Minibinder variants against a spondin domain-containing protein

The starting design is an 80-residue helical minibinder set against a spondin domain-containing protein, on a surface made mostly of loops rich in proline and glycine.

Target sequence: MKLRLMLVASSAILLAGCPFDGDDSPSTSTTPDSPSTPTSASYSVTVKNLTAAQPVSPVAVLAHNDSFALFTTGEAASVPLEVMAEGGDNTDLLAYSSDDNVTLTMGGTGPIPPGGQETFTFTMDPSSAGYLSVAGMLVNTNDAFAGFSAMDISALEAGDKQRVNALIWDAGTEANDELAANIPGPAGGGEGFNATRGSDDQVTVHPGVISSDDGLTTSALLTQHRFLNPGISVTIERTE

Starting binder sequence: GVEEARRRAKRLMRELVEAAEQPGVDDLRVLALWWEIRKISKGLPKSEKQRIMGLLRALWKARDKREFNRAARRVLRYAR

Co-folded model of the target and the binder:
């Protein structure tokens, strides 16, 4: 009993009035009997660093189905997430392109400075990958990262935009000691990644760094390295 | 090899100082150079990596032109 959306009716007929009203571009909706829905959609994703002094490591962008999650609040970080969150290395996150539930991955071309941004463009079949995840490390920290996991983008139509003000997370994989040796960014210059997990092993909202100006004299950080949420702004536009 | 990585790191360190001296500093370019130097330095002996990263840290923390010029001269002395 449906089927003829474009069909409308036209009825046109009537009128004339109707045919021109809504159906010069009939709903491109798939009918249940037809694979006319599996088409390409084009997207533009812009990641903006909102922090005062926390460069964001090369970002990982993942488009995936509802059976994948980049992380889950209150649960342990995966090893790929830990490697990114402690050392700013997105290589293992991008290797999720081989996961059956992940349609594509894209990596940033380099770190994003405070106030800077990077735009990612891609094309995919929205019916097979209706979710987006984004992550990047705040490099002047032990294991803080900004991003979101499994945001539903399937309702976007051509011309639509969706903006996410993403939280800053504690990966739960390294203690927040603020020592230069354990901070990979410019404020520390240290190693970053430590395969031994030394924290509560849960992804939670980050409580903020403690600077030497706050009285932690061993901290490599200054007041300017402190942050509040949100850490990054992500604008997702479906362009076609 | 180690010697090739050292030569590449030194070249990028000189480029970083040059980029950071420009009026209207291109923060993206400076950060990208810094990140690349960090990656290359992982292939160097640990003490040399620490020396390189310490020199760059001093440059990054400079609060005025005088501190910047002092830190930059130390970077360039190492990077000959």
């Amino acid at each position: 009993m449906k089927l003829r959306l474009m069909l409308v009716a036209s009825s046109a007929i009537l009128l004339a009035g109707c045919p021109f009203d809504g159906d010069d571009s009939p709903s491109t909706s798939t009918t249940p009997d037809s694979p006319s829905t599996p088409t390409s959609a084009s997207y533009s994703v812009t990641v903006k660093n909102l922090t005062a002094a926390q460069p964001v490591s090369p970002v990982a962008v993942l488009a995936h189905n509802d059976s994948f999650a980049l992380f889950t609040t209150g649960e342990a970080a995966s090893v790929p997430l830990e490697v990114m969150a402690e050392g700013g290395d997105n290589t293992d996150l991008l290797a999720y392109s081989s996961d059956d539930n992940v349609t594509l991955t894209m990596g940033g071309t380099g770190p994003i400075p405070p106030g800077g941004q990077e735009t990612f463009t891609f094309t995919m079949d929205p019916s097979s990958a209706g979710y987006l995840s984004v992550a990047g490390m705040l490099v002047n920290t032990n294991d803080a990262f900004a991003g979101f996991s499994a945001m539903d983008i399937s309702a976007l139509e051509a011309g639509d935009k969706q903006r996410v003000n993403a939280l800053i997370w504690d990966a739960g994989t390294e203690a927040n000691d603020e020592l230069a040796a354990n901070i990979p960014g410019p404020a520390g210059g240290g190693e970053g990644f430590n395969a031994t997990r030394g924290s509560d092993d849960q992804v939670t909202v980050h409580p903020g760094v403690i600077s030497s100006d706050d009285g932690l004299t061993t901290s490599a950080l200054l007041t300017q390295h402190r942050f509040l949420n949100p850490g990054i702004s992500v604008t997702i536009e479906r362009t076609e | 090899g180690v010697e090739e990585a050292r030569r590449r790191a030194k070249r990028l360190m000189r480029e970083l100082v040059e980029a950071a001296e420009q009026p209207g500093v291109d923060d993206l370019r400076v950060l990208a150079l810094w990140w690349e130097i960090r990656k290359i330095s992982k292939g160097l002996p640990k003490s040399e990596k620490q020396r390189i990263m310490g020199l760059l840290r001093a440059l990054w923390k400079a609060r005025d032109k005088r501190e910047f010029n002092r830190a930059a001269r130390r970077v360039l002395r190492y990077a000959r």

On binder helix 2, L28 and L31 lie against target P113, with L31 also reaching P55 and P111. Binder W34 rests on target G185 and P186, W35 sits between several target segments, and R38 hydrogen bonds to the target backbone. From helix 3, binder K49, M53, R57 and W60 line the target loop running from P186 to E191. All structures and outcomes here are computed predictions, and none has been checked by experiment. Each variant is compared with the parent sequence, meaning the best design so far.

The A32L/W35Q variant's predicted affinity for the target falls sharply. In the parent sequence, A32 only grazes target P111, while W35 packs against target S57, P58, G88, P111 and V139. The variant has no reliable bound pose. Trading a broad indole ring for a polar amide is the likely cause, although the two mutations are not separated.

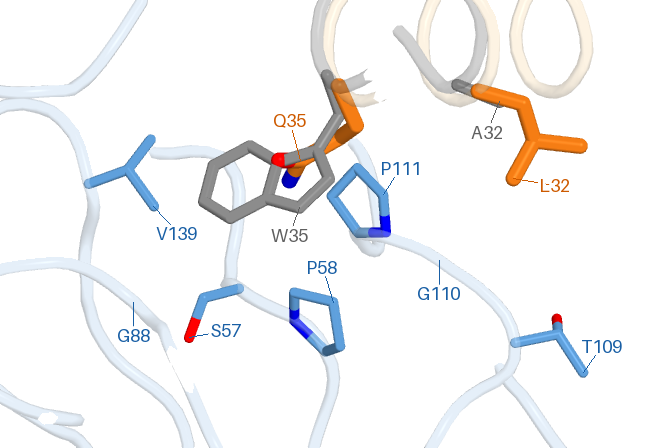
W35Q and A32L laid onto the parent pose near target P58, P111 and V139, with old side chains gray, new ones orange and target residues blue. Dashes in these pictures mark polar contacts in a single prediction; the text follows the consensus of the predictions, so the two can differ.

The binder bearing K49N is predicted to engage the target about as tightly as the parent sequence does. Lysine forms a salt bridge with target E191, which the shorter, neutral asparagine hardly reaches. That charge pair appears to add little, and the parent sequence stays as it is.

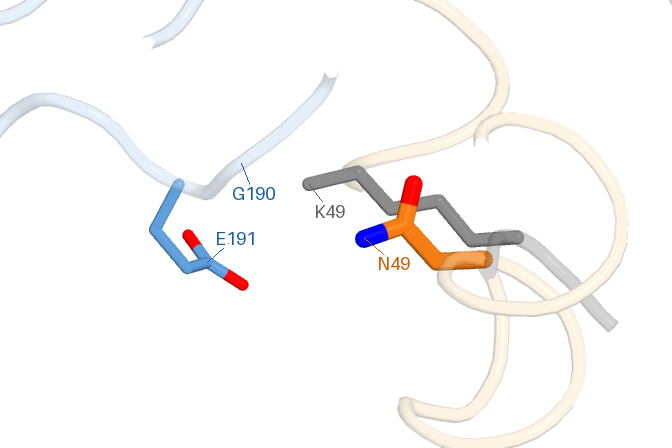
K49N beside target G190 and E191.

The modelled outcome of D27I with W35S is a large loss of binding. Binder D27 has no steady contact to lose, whereas serine is far too small to span target P58, P111 and V139 as W35 does. The variant cannot be placed with confidence. Suspicion again falls on the missing tryptophan, though D27I may contribute.

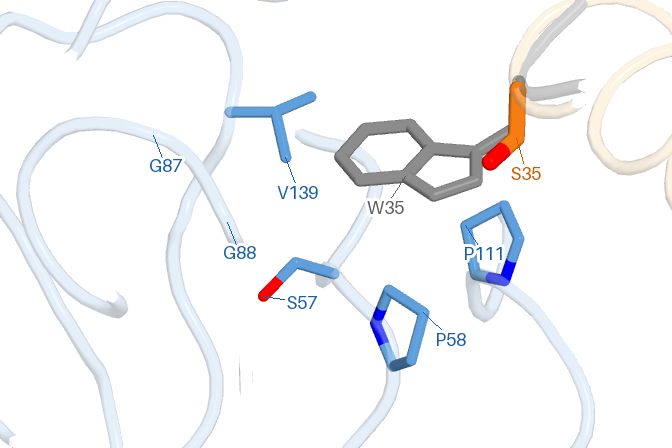
W35S laid onto the parent pose among target S57, P58, G88, P111 and V139.

The computed effect of L28E, L31A, R38M and R57P on binding is a reduction, and no dependable pose emerges. The two leucines cover target prolines in the parent sequence, while R38 bonds to the backbone of target P184 and E191, and R57 to that of A187. The replacements offer less nonpolar surface at 28 and 31 and cannot donate those hydrogen bonds, and proline may distort helix 3. No single mutation can be blamed.

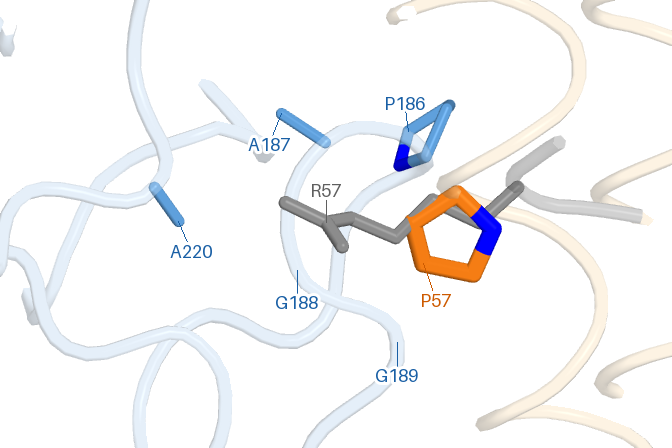
R57P beside target A187, G188 and A220.

The A32W variant's predicted binding parallels that of the parent sequence. Alanine brushes target P111, and the much larger tryptophan still only skims T109, G110 and P111. Position 32 seems to lie at the rim, where bulk is tolerated but earns nothing. A32 stays.

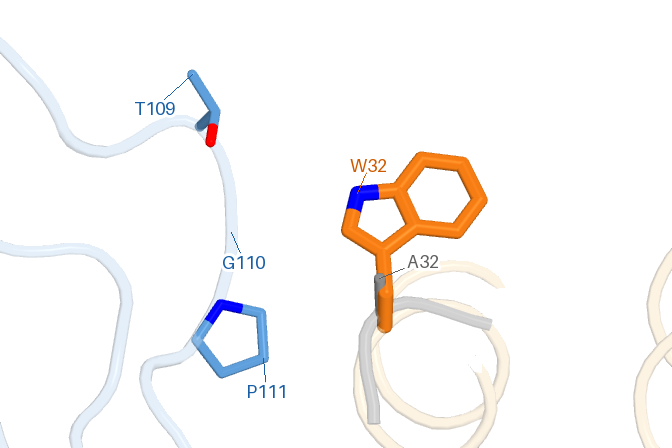
A32W near target T109, G110 and P111.

With K49R and M53T under evaluation, the resulting binder is expected to be far looser than the parent sequence. K49 pairs with target E191 and M53 lies on target G189, but the variant's placement is too uncertain to compare contacts. Since K49N is tolerated, the short, branched threonine, a poor helix former, is the more plausible cause, though it is not tested alone.

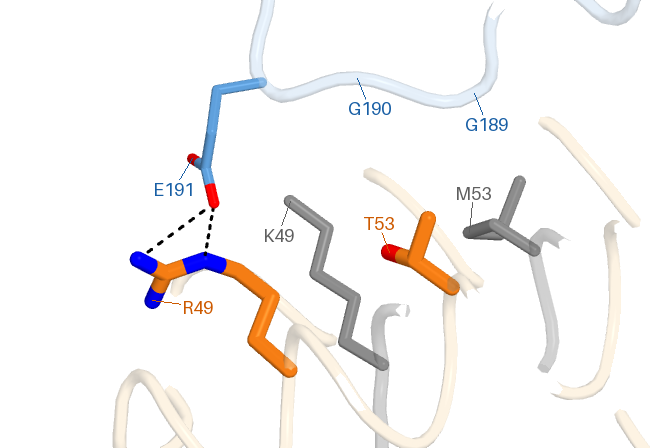
K49R and M53T along target G189, G190 and E191.

The L28Y variant's predicted affinity rises greatly. Leucine contacts only target P113. Tyrosine keeps that contact, extends onto G116 and hydrogen bonds to the backbone of Q117. A flat ring with a polar tip probably suits this patch because it can both cover proline and glycine and reach exposed backbone. L28Y is carried into the parent sequence.

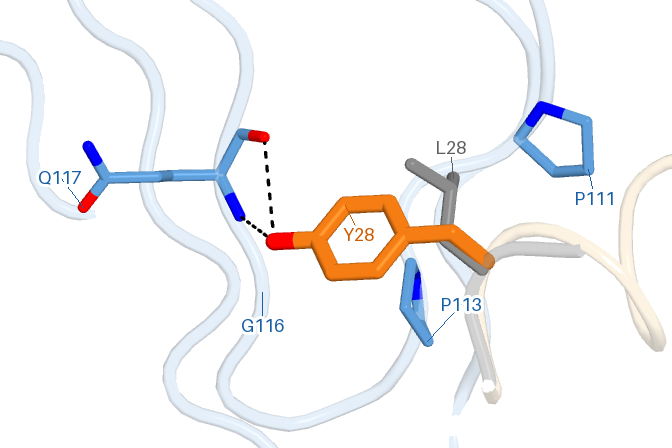
L28Y with target P113, G116 and Q117.

The binder bearing L31V and W60F is modelled as engaging the target more tightly than the parent sequence does. Both smaller side chains keep their target partners: P55, P111 and P113 for V31, and P186 for F60. The pose shifts, however. Binder W34 gains target P184, binder K61 meets target A187, and the R57 hydrogen bond moves from the backbone of target A187 to G188. Reduced bulk may let the helices settle better, but the credit belongs to the pair, and both mutations are kept.

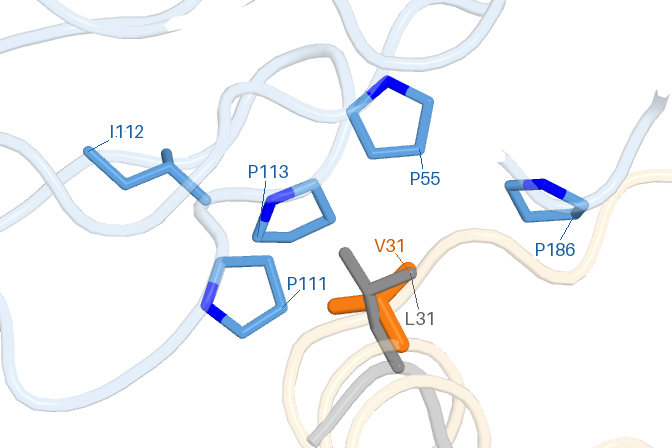
L31V among target P55, P111 and P113.

The predicted outcome of W34S is a large loss of binding. Tryptophan lies across target P184, G185 and P186, whereas serine makes no lasting contact. This single mutation shows the importance of W34, probably because glycine leaves a flat stretch between the prolines for a wide ring to cover.

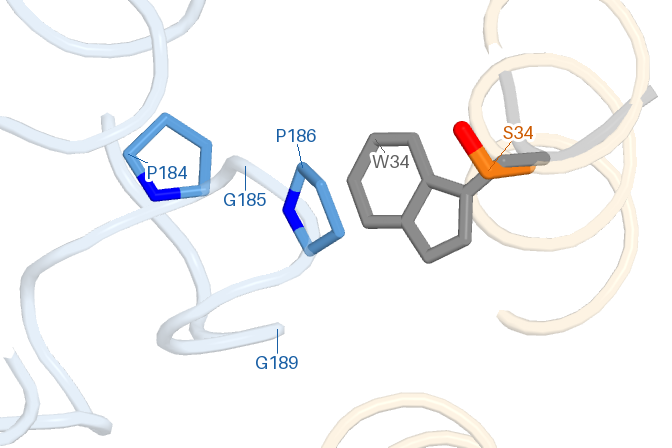
W34S facing target P184, G185 and P186.

Judged against the parent sequence, the computed effect of D27V, V31Y, W35Y and F60Y is a steep reduction in binding. D27 only just reaches target P113, but V31, W35 and F60 all sit against target prolines. Tyrosine could crowd position 31, underfill the W35 site or bring an unpaired hydroxyl near target P186. Without a trustworthy pose, these possibilities remain unresolved.

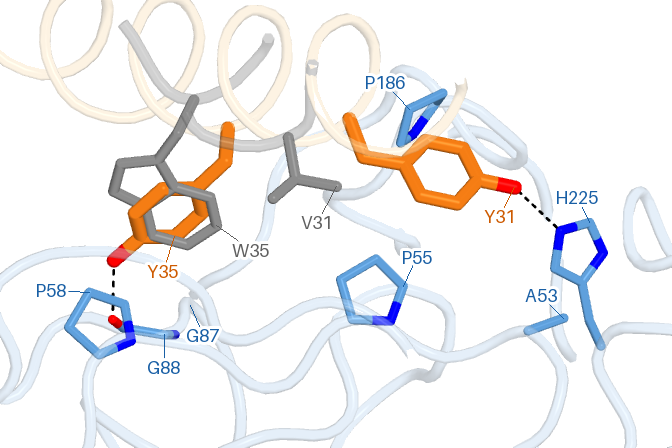
W35Y and V31Y near target P55, P58, G88 and P186.

In predicted binding, the D26V/W34D variant underperforms the parent sequence by a wide margin. Binder loop position 26 goes from no steady contact to glancing ones with target P55, P113 and P114. D34 retains only P186 of the tryptophan's target partners, and binder K61 loses target A187. Together with W34S, this suggests that a small polar group cannot replace the ring.

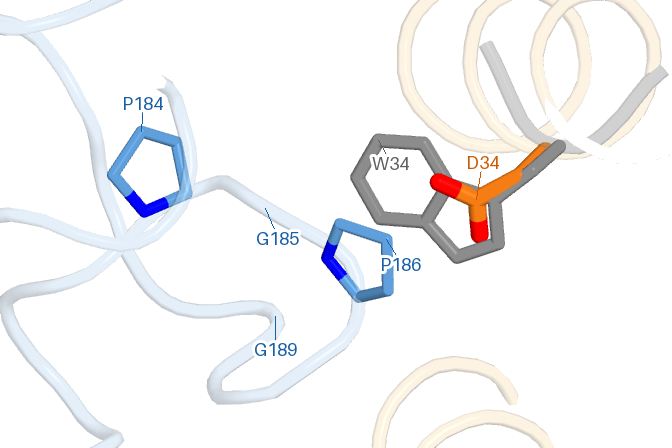
W34D beside target P184, G185 and P186.

The next variant combines D27N, Y28F, V31P and R38K, and it is predicted to be a much looser binder than the parent sequence, with no well-defined pose. Phenylalanine lacks the hydroxyl available to Y28 for bonding to target Q117, and lysine may not reproduce the backbone bonds of R38. Proline at 31 probably disturbs helix 2 where it faces target P55, P111 and P113. Each mutation's share is unknown.

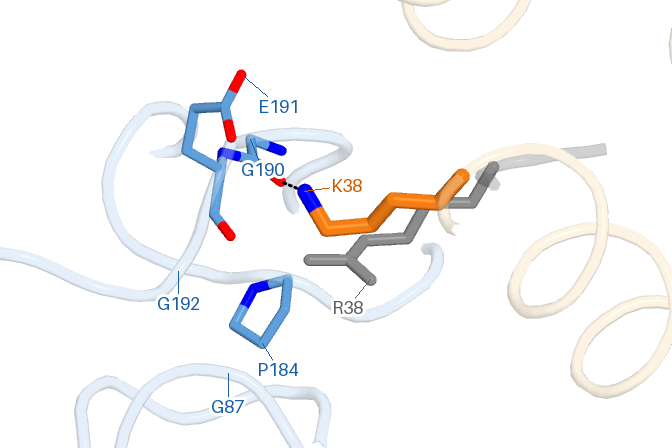
R38K near target G87, P184 and E191.

The W34E variant's computed affinity drops steeply, and its position on the target becomes uncertain. Glutamate is longer than serine or aspartate, but it is charged and has no broad face to lay over target P184 to P186. All the replacements at 34 point to a need for nonpolar surface.

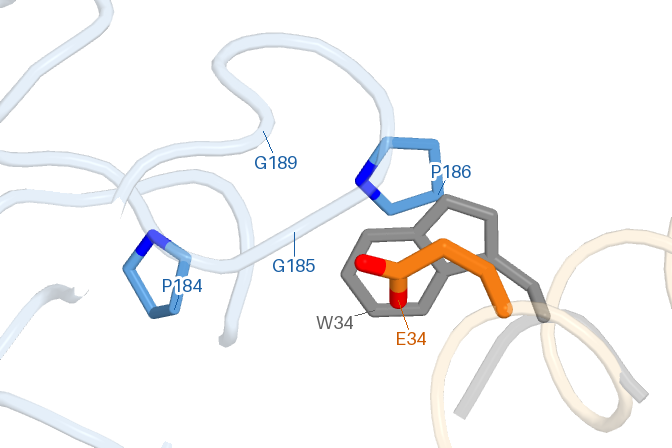
W34E facing target P184, G185 and P186.

The binder bearing R38V is expected to hold the target about as tightly as the parent sequence does. Valine gives up the backbone hydrogen bonds to target P184 and E191 and makes no steady contact of its own. Binder W34 trades target P184 for V139, which binder W35 loses. The arginine's bonds seem dispensable, perhaps because water satisfies those backbone groups equally well. R38V is not kept.

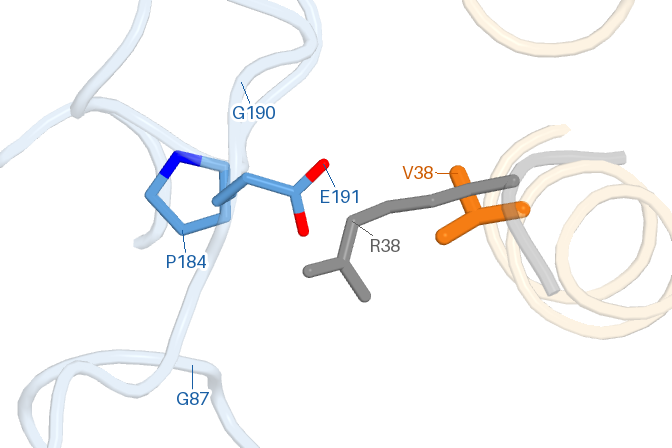
R38V near target G87, P184 and E191.

The modelled outcome of M53L is no real change in binding. Leucine rests on target G189 just as methionine does, so either nonpolar side chain appears adequate. A salt bridge also forms between binder R63 and target D213, without evident benefit. M53 stays.

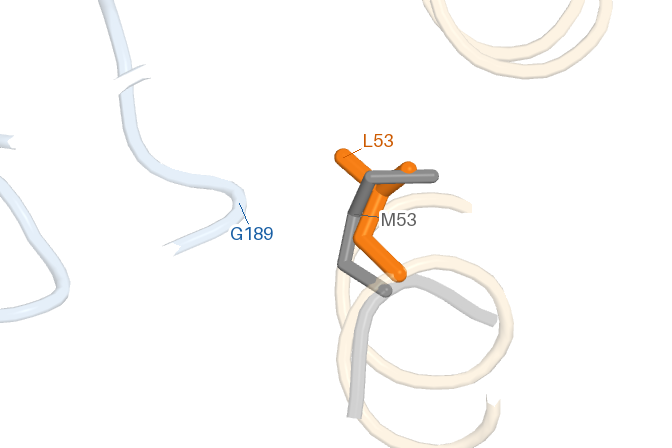
M53L against target G189.

The predicted effect of D27M, V31L, R38Y and K61L on binding is an improvement. M27 packs against target P113, which aspartate only grazes, and L31 restores the starting residue on the same target prolines. Y38 replaces the arginine's bonds with packing on target P184 and a hydrogen bond to the G87 backbone. L61 keeps target A187 but gives up lysine's contact with L222 and its bond to the A220 backbone, and binder W35 loses target V139. Better coverage of the prolines may outweigh these losses, though no mutation is isolated. All four are carried forward.

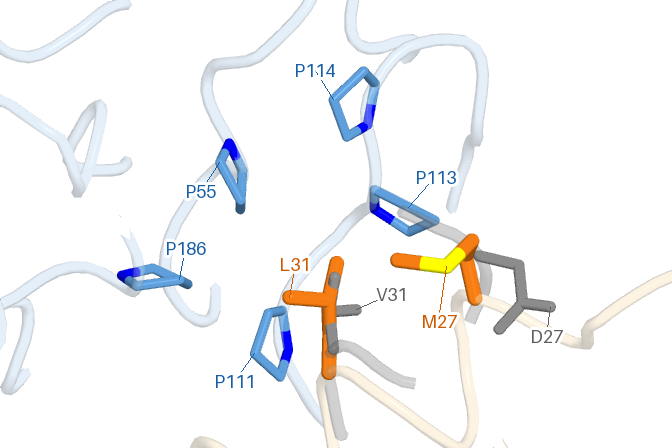
V31L and D27M near target P55, P111 and P113.

The best design overall carries D27M, L28Y, R38Y, W60F and K61L, and its predicted binding is far better than that of the start.

Final binder sequence: GVEEARRRAKRLMRELVEAAEQPGVDMYRVLALWWEIYKISKGLPKSEKQRIMGLLRALFLARDKREFNRAARRVLRYAR

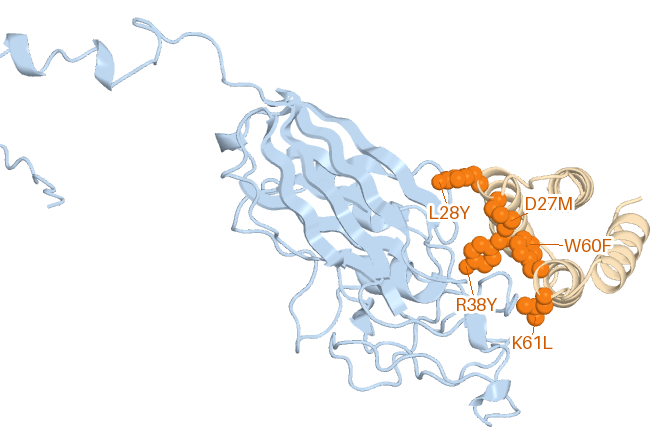
The final complex, with the target pale blue, the binder pale orange and side chains that differ from the start shown as orange spheres.

The predictions favor a binder that covers this target's prolines and glycines with aromatic and other nonpolar side chains, chiefly from helix 2. The clearest preferences are tyrosine at 28, lying on target P113 and G116 and bonding to the Q117 backbone, and tryptophan at 34, across target P184 to P186. Tryptophan at 35 also appears central, although it is only ever replaced alongside other mutations. Methionine at 27, leucine or valine at 31, tyrosine at 38, phenylalanine at 60 and leucine at 61 are supported in combination, and position 53 accepts methionine or leucine. Extra bulk at 32, the salt bridge at 49 and arginine's hydrogen bonds at 38 seem to matter little. The predictions argue against small or charged residues at 34 and, less directly, against polar replacements at 35, threonine at 53 and proline within the contacting helices.